# Substitutions in a minibinder against a glutathione transferase

The target was a glutathione transferase from Alphaproteobacteria.

Target sequence: MSTLTIHGIPGSPYVRMPLMACEEKGAPWRLAAMQMGSGRTPEHLARHPFARMPAMEHGDFQLYESQAIIRYVDQVFDGPALTPTAPRAAARMNQVMGIVDCYVSKSISGGISWNRLVAPIFGMPVDEEAITAAIPMSRTCVAALEEILGDNAYFAGDAVSLADIMAFPHLEMLPLSPEGAEIAAGSPLLDWLARMAQRPSVAATAWERLSAMTQAEPA

Starting minibinder sequence: SVYDDGVKKAKVPASRQKFINLMKMALAQGVFDKGNPLMQEIMKLLEKLIAMLSSGDESVFSSQDLKDSFEDLRKKMSKYYKRYGIIQGDIR

Folding the sequences together gives this model.
Amino acid sequence: MSTLTIHGIPGSPYVRMPLMACEEKGAPWRLAAMQMGSGRTPEHLARHPFARMPAMEHGDFQLYESQAIIRYVDQVFDGPALTPTAPRAAARMNQVMGIVDCYVSKSISGGISWNRLVAPIFGMPVDEEAITAAIPMSRTCVAALEEILGDNAYFAGDAVSLADIMAFPHLEMLPLSPEGAEIAAGSPLLDWLARMAQRPSVAATAWERLSAMTQAEPA
Amino acid sequence: SVYDDGVKKAKVPASRQKFINLMKMALAQGVFDKGNPLMQEIMKLLEKLIAMLSSGDESVFSSQDLKDSFEDLRKKMSKYYKRYGIIQGDIR
């Protein structure tokens, strides 16, 4: 089977999603590391017209949008299915993926985690008002995901799905800031995070490991 | 603290380890422009901060040297990345 190439920056939650999906499927992948800011070059705009990451190449097939990529990975590679066949379990998977894209990404990640964890490292302004404004929606996201998780091991049932793969890169950062730690305190999502952390796909795609691969293969 | 023949293993809390990993990501980004003198200074600061946070010495976490080094990093990073117009979407 041809290797799936992901163009992106290690540490992006969106870049990690397809790599985790490939690891769960036993699918061959390669990270083509991008320089920060290169998303707006003509070369990358040809891969991703919205100047974002990841962008995928698999043979002569190109695709962008992390949700689309992980669905493609689940469909084309052998290995364990990441989409349940039962309609209600599949609906729950899709519901969580929608919550992540529509709400978690803008509140937990874009409001809190970006400002507290990422922006300071790169010398970018910390927007205290955006953090404060993001707290109510972040609490709503955690509450909704707790309710959907219920007594299940994973968001769509007893087996890992695309919902877990999509949620994990965002939620693993939540307890790492003071605001996120307060929101996550005592949450069953912390048990779910610990459960996900035991999966080989999480270790194989850890930021440190991806960053080390970038240093070994300079562009 | 110092042992006779041994090397004390660093104990790094989960949140500190995430900062170390973010700094390693930033260090890897520096490889794209390692000939630039400002980026060379940034990479040296990142290596220093990673070493300090990995040491297992809890007094380092509250030290003035850590605070000063992090502020110096922030200023240099801001200067370096400002000219590229880096925004939140560059990671999405």

All structures and effects on binding described here were computed, not measured.

## Y81M

The Y81M mutant ranked far worse than the starting design, which served as the template. In binder helix 5, Tyr81 had rested against target Met36 and Phe122, whereas the mutant could not be placed reliably. A flexible methionine was probably a poor replacement for a broad ring against these nonpolar side chains.

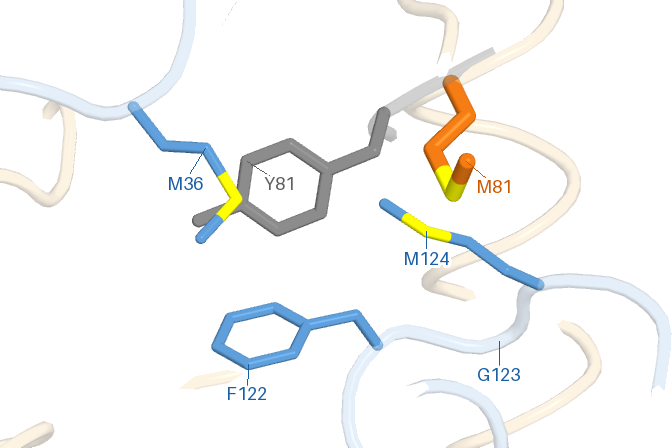
Y81M overlaid on the template pose, with the old side chain in gray, the new in orange, and target Met36, Phe122, Gly123 and Met124 in blue. In every panel, a dashed line is a polar contact in that particular model; only those that persist from model to model count as bonds in the text.

## A26Q/Q88L

The calculation strongly disfavored A26Q/Q88L. Binder Ala26, in helix 2, had touched target Phe122, while the binder's loop residue Gln88 had met target Trp114 and hydrogen-bonded to the Gly110 backbone. No dependable pose emerged. Crowding at position 26 or loss of the hydrogen-bonding amide could each have been responsible.

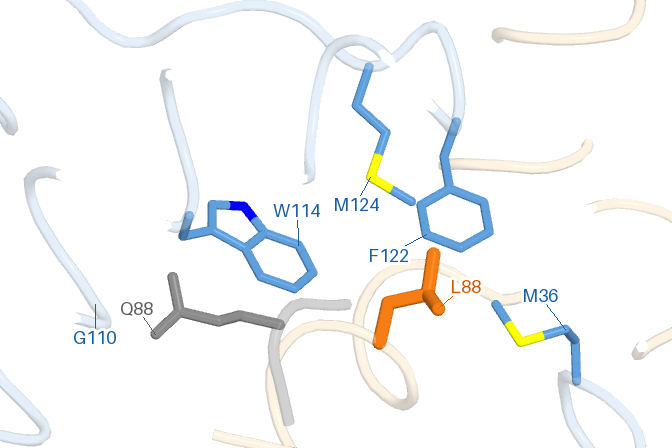
Q88L with target Met36, Gly110, Trp114, Phe122 and Met124.

## F32Y

F32Y was predicted to bind more weakly than the template. Phe32, in binder helix 2, had lain along target Ala33, Met34 and Gln35. With tyrosine there, the binder's placement became uncertain, suggesting that this site accommodated an added hydroxyl poorly.

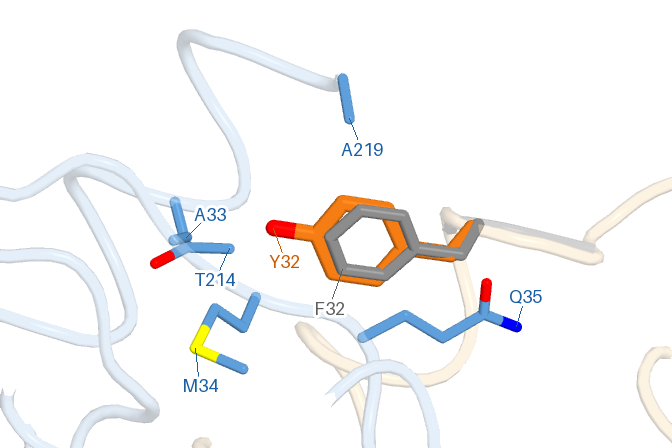
F32Y overlaid on the template pose, beside target Ala33, Met34 and Gln35.

## F32H

Predicted affinity decreased sharply with F32H. The model found no convincing pose to replace the one with binder Phe32 against target residues 33 to 35. Histidine and tyrosine are both more polar than phenylalanine, so the two mutants together suggested a preference for a nonpolar ring.

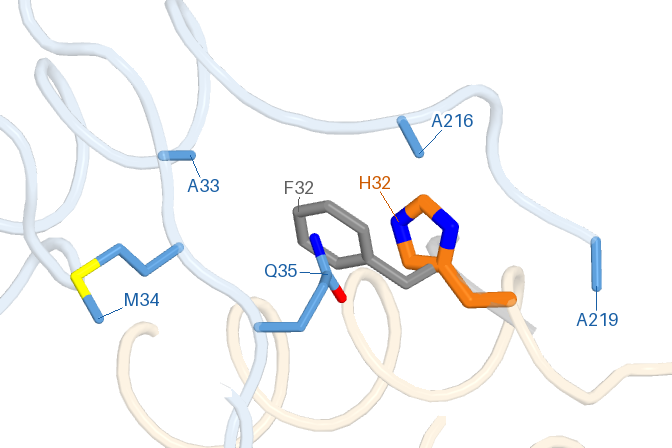
F32H beside target Ala33, Met34, Gln35, Ala216 and Ala219.

## K9I/R92F

K9I/R92F ranked far better and became the template. In binder helix 1, Lys9 had lacked a stable partner, whereas isoleucine reached target Arg116 and Leu117. At the binder's C terminus, Arg92 had touched target Tyr14 and shared a backbone hydrogen bond with Met53; phenylalanine instead settled among target Pro13, Ser109, Trp114, Val118 and Met173.

Elsewhere, binder Ser15 gained a hydrogen bond to the target Leu176 backbone, and binder Phe19 and Met25 met target Ile121 and Ile9, respectively. Exchanging two charges for hydrophobic groups plausibly buried more nonpolar surface, but neither substitution was tested alone.

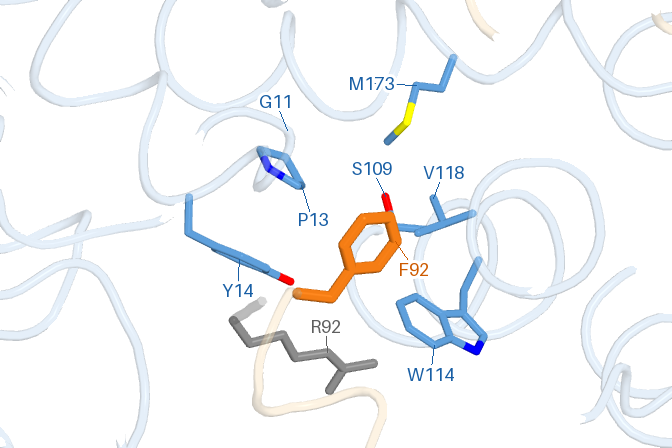
R92F among target Pro13, Tyr14, Ser109, Trp114, Val118 and Met173.

## I9V/Q88N

By the model, I9V/Q88N was much less likely to bind. Each substitution shortened a binder side chain by one carbon. Val9 only grazed target Arg116 and Leu117, while Asn88 kept the hydrogen bond to target Gly110 and the contact with Trp114 but fitted less closely against the glycine. Reduced reach at either position may have contributed.

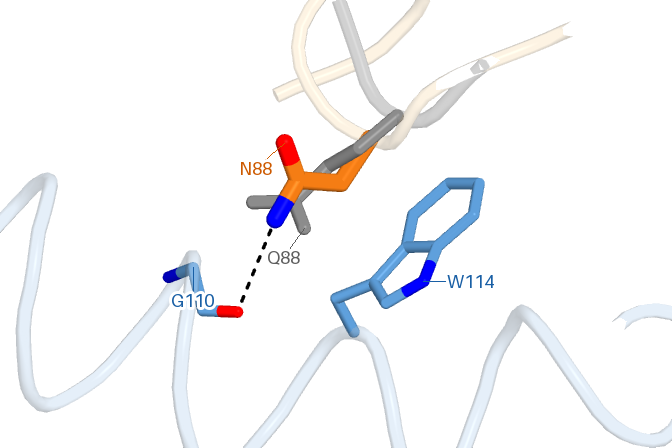
Q88N with target Gly110 and Trp114.

## N21Q/M25F

N21Q/M25F left the ranking essentially unchanged and was not carried forward. In binder helix 2, glutamine met target Glu208 just as Asn21 had. Phenylalanine preserved the contacts of binder Met25 with target Ile9, Pro10 and Phe122 and added Met36, with no evident net benefit.

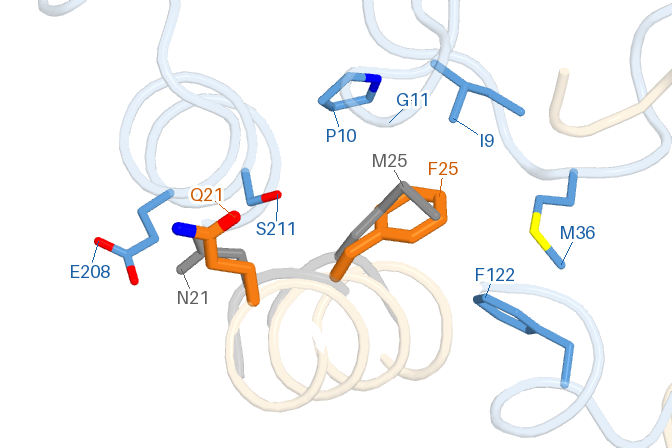
N21Q/M25F with target Ile9, Pro10, Met36, Phe122 and Glu208.

## Y81V/I87W

The Y81V/I87W mutant was predicted to bind far more weakly. It removed the binder ring that had covered target Met36 and Phe122, and enlarged a loop residue that had only brushed target Arg40. No reliable pose was obtained. The result echoed Y81M, although the bulky tryptophan could also have interfered.

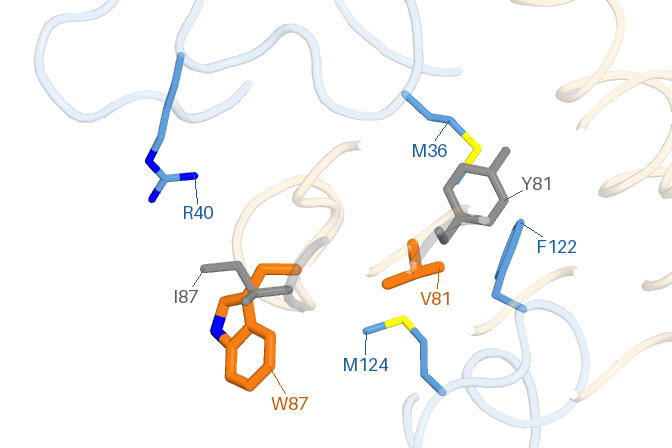
Y81V/I87W with target Met36, Arg40, Phe122 and Met124.

## V2Y

V2Y ranked worse than the template. Near the start of binder helix 1, Val2 had contacted both Pro120 and Val126 of the target, but tyrosine retained only Pro120. The compact, branched side chain seemed to suit this small nonpolar patch better.

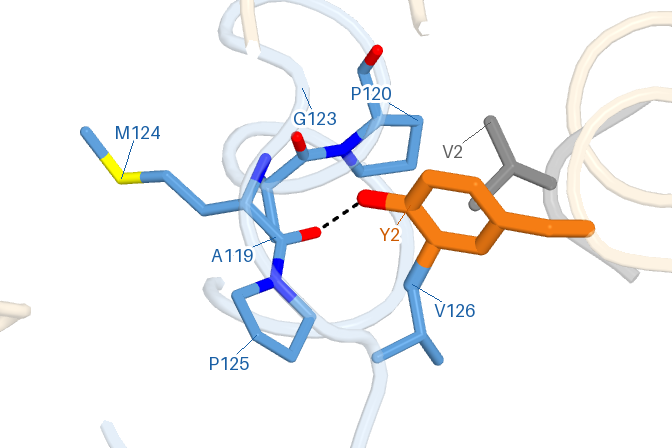
V2Y near target Ala119, Pro120, Pro125 and Val126.

## K18F

Predicted affinity increased with K18F, and this mutant became the template. Lys18, in binder helix 2, had formed a salt bridge with target Glu172 and lain against Leu176 and Trp207. Phenylalanine gave up the salt bridge, kept the other two contacts and added target Leu117, Val118 and Met173. Binder Leu22 also gained contact with target Phe122. Filling this hydrophobic pocket apparently outweighed the lost charge pair.

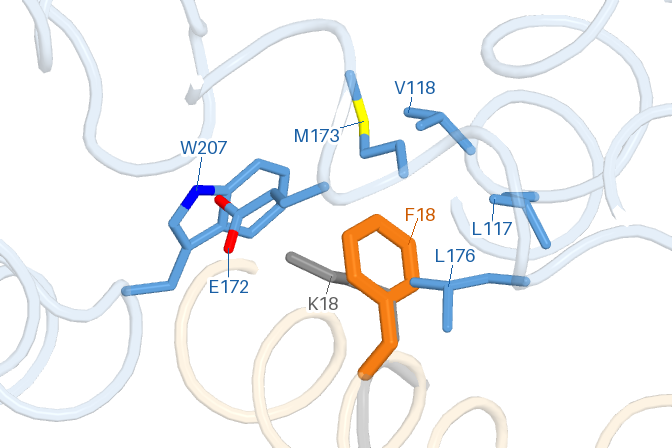
K18F among target Leu117, Val118, Glu172, Met173, Leu176 and Trp207.

## A14D/M25F

A14D/M25F was heavily disfavored by the calculation. Position 14, in binder helix 2, stayed at the fringe of target Leu176, and binder Phe25 again added target Met36. Binder Phe18 and Leu22, however, both lost target Val118. Because M25F had been tolerated alongside N21Q, a charge beside the hydrophobic pocket was a plausible cause, but the template had changed and A14D was never isolated.

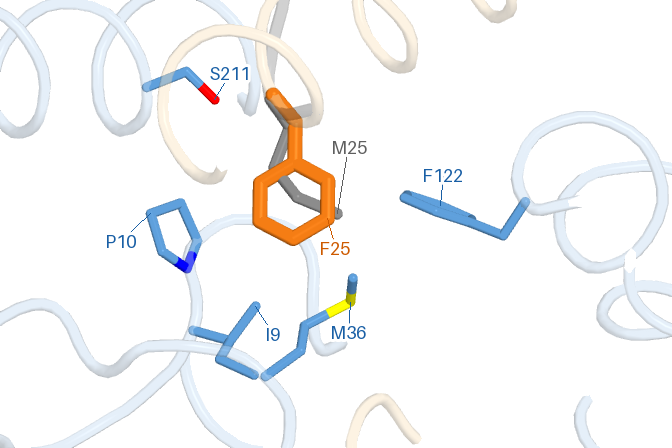
M25F with target Ile9, Pro10, Met36, Phe122 and Ser211.

## Q29M

The model rated Q29M less likely to bind. In binder helix 2, Gln29 had hydrogen-bonded to the backbone of target Met34 and Met36. Methionine lay against target Ile9, Pro10 and Met36 without those bonds, and binder Ile9 lost target Leu117. The new nonpolar contacts appeared not to compensate for the missing amide.

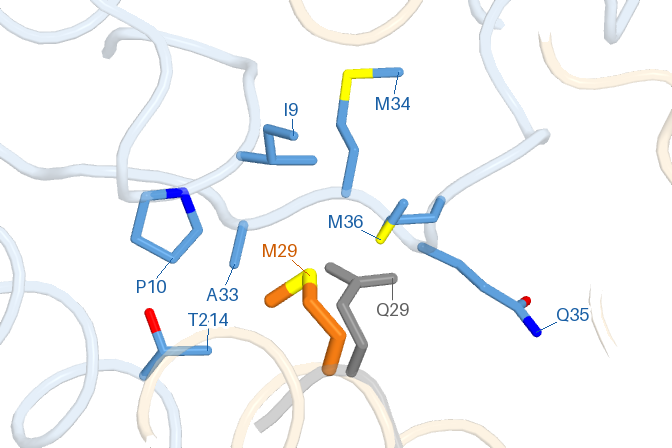
Q29M with target Ile9, Pro10, Met34, Gln35 and Met36.

## L73N

L73N ranked far below the template. Leu73, in binder helix 5, had made only marginal contact with target Ile121, and asparagine formed a hydrogen bond to that residue's backbone. Meanwhile, binder Lys24 lost its salt bridge with target Glu208, and binder Ile9 lost target Leu117. The local contacts did not explain the decline; leucine may have supported the binder's own fold.

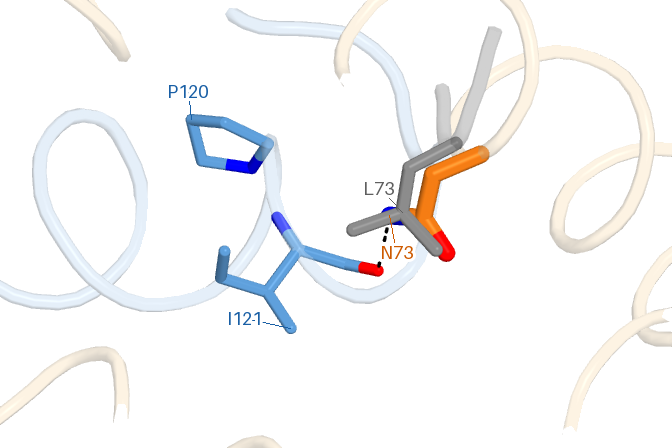
L73N beside target Pro120 and Ile121.

## Q29Y

With Q29Y, predicted affinity decreased. Tyrosine touched target Pro10, Met36 and Thr214 but lacked the glutamine's hydrogen bonds to the target backbone, and binder Ile91 lost its bond to target Ser12. Both replacements at binder position 29 thus pointed to the value of a well-placed amide.

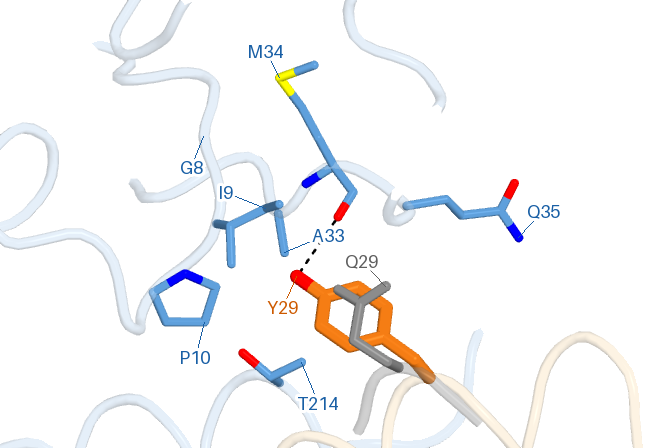
Q29Y with target Pro10, Met34, Gln35 and Thr214.

## N21G/M25G

N21G/M25G ranked about level with the template, which was retained. Binder position 21 remained peripheral to target Trp207 and Glu208. Glycine at position 25 gave up target Ile9, Pro10 and Phe122 and merely skimmed Ser211. Either these side chains contributed little, or new contacts, from binder Phe70 to target Ile121 and binder Gly89 to target Arg52, offset their removal.

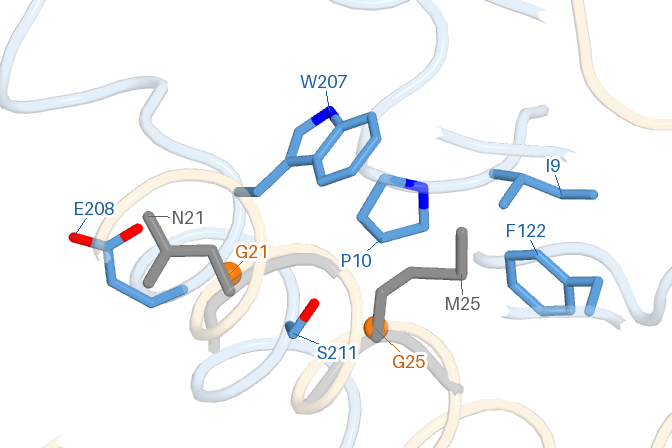
N21G/M25G with target Ile9, Pro10, Phe122, Trp207, Glu208 and Ser211.

## G6F

G6F was predicted to bind more tightly and became the template. Gly6, in binder helix 1, had made no lasting contact, whereas phenylalanine reached target Ile121. Binder Ala28, Val31 and Arg74 gained contacts, while binder Tyr84 and Asp90 lost polar links to target Arg40. Better coverage of Ile121 may have helped, as may the removal of a flexible glycine from a helix.

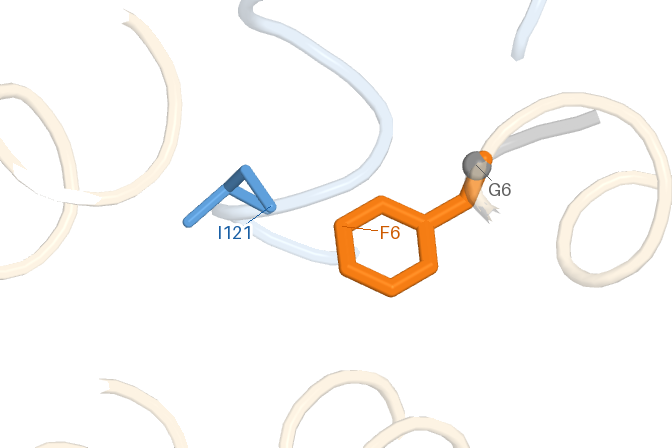
G6F beside target Ile121.

## F70W/F92M

The calculation showed no clear preference for F70W/F92M, and the template stood. In binder helix 5, tryptophan turned a glancing approach to target Pro120 and Ile121 into close contact, although binder Phe6 lost Ile121. Methionine at the binder's C terminus kept target Ser109, Trp114, Val118 and Met173 but lost Pro13, Ser113 and the hydrogen bond to Tyr14. Gains and losses may have cancelled, or both substitutions may have been neutral.

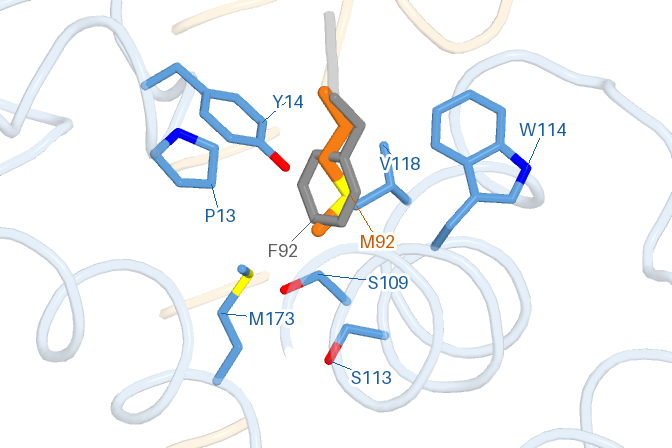
F92M among target Pro13, Tyr14, Ser109, Trp114, Val118 and Met173.

## G6F/K9I/K18F/R92F

The best design overall carried G6F/K9I/K18F/R92F. It ranked far better than the starting design, and its interface was modelled with confidence.

Final sequence: SVYDDFVKIAKVPASRQFFINLMKMALAQGVFDKGNPLMQEIMKLLEKLIAMLSSGDESVFSSQDLKDSFEDLRKKMSKYYKRYGIIQGDIF

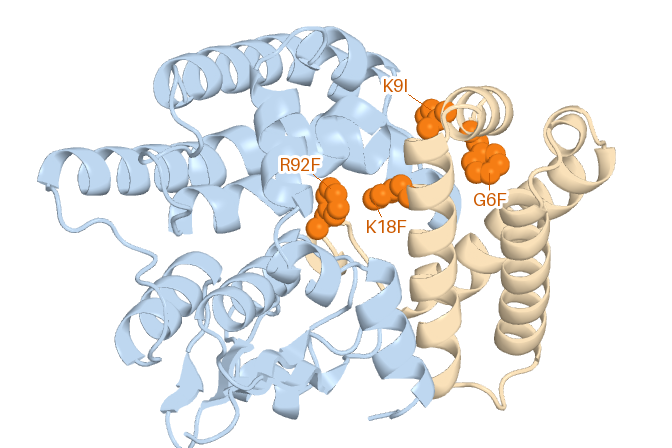
The final complex, with the target in pale blue, the binder in pale orange and the G6F/K9I/K18F/R92F side chains as orange spheres.

The predictions favored hydrophobic coverage of the target surface spanning Trp114 to Phe122, along with Met173, Leu176 and Trp207. Phenylalanines at binder positions 6 and 18 each helped individually, while isoleucine at 9 and phenylalanine at 92 helped as a pair. The model also preferred keeping the binder's compact Val2, its Phe32 and Tyr81 rings, and Leu73. Among polar binder residues, it favored Gln29, whose amide bonded to the target backbone, and possibly Gln88, which was changed only in double mutants. Binder positions 21 and 25 appeared permissive.

By these predictions, the changes to avoid in the binder were a more polar ring at 32, loss of the ring at 81, a bulky tyrosine at 2, asparagine at 73, and trading the hydrogen bonds at 29 for nonpolar contact. A negative charge at 14 was also suspect.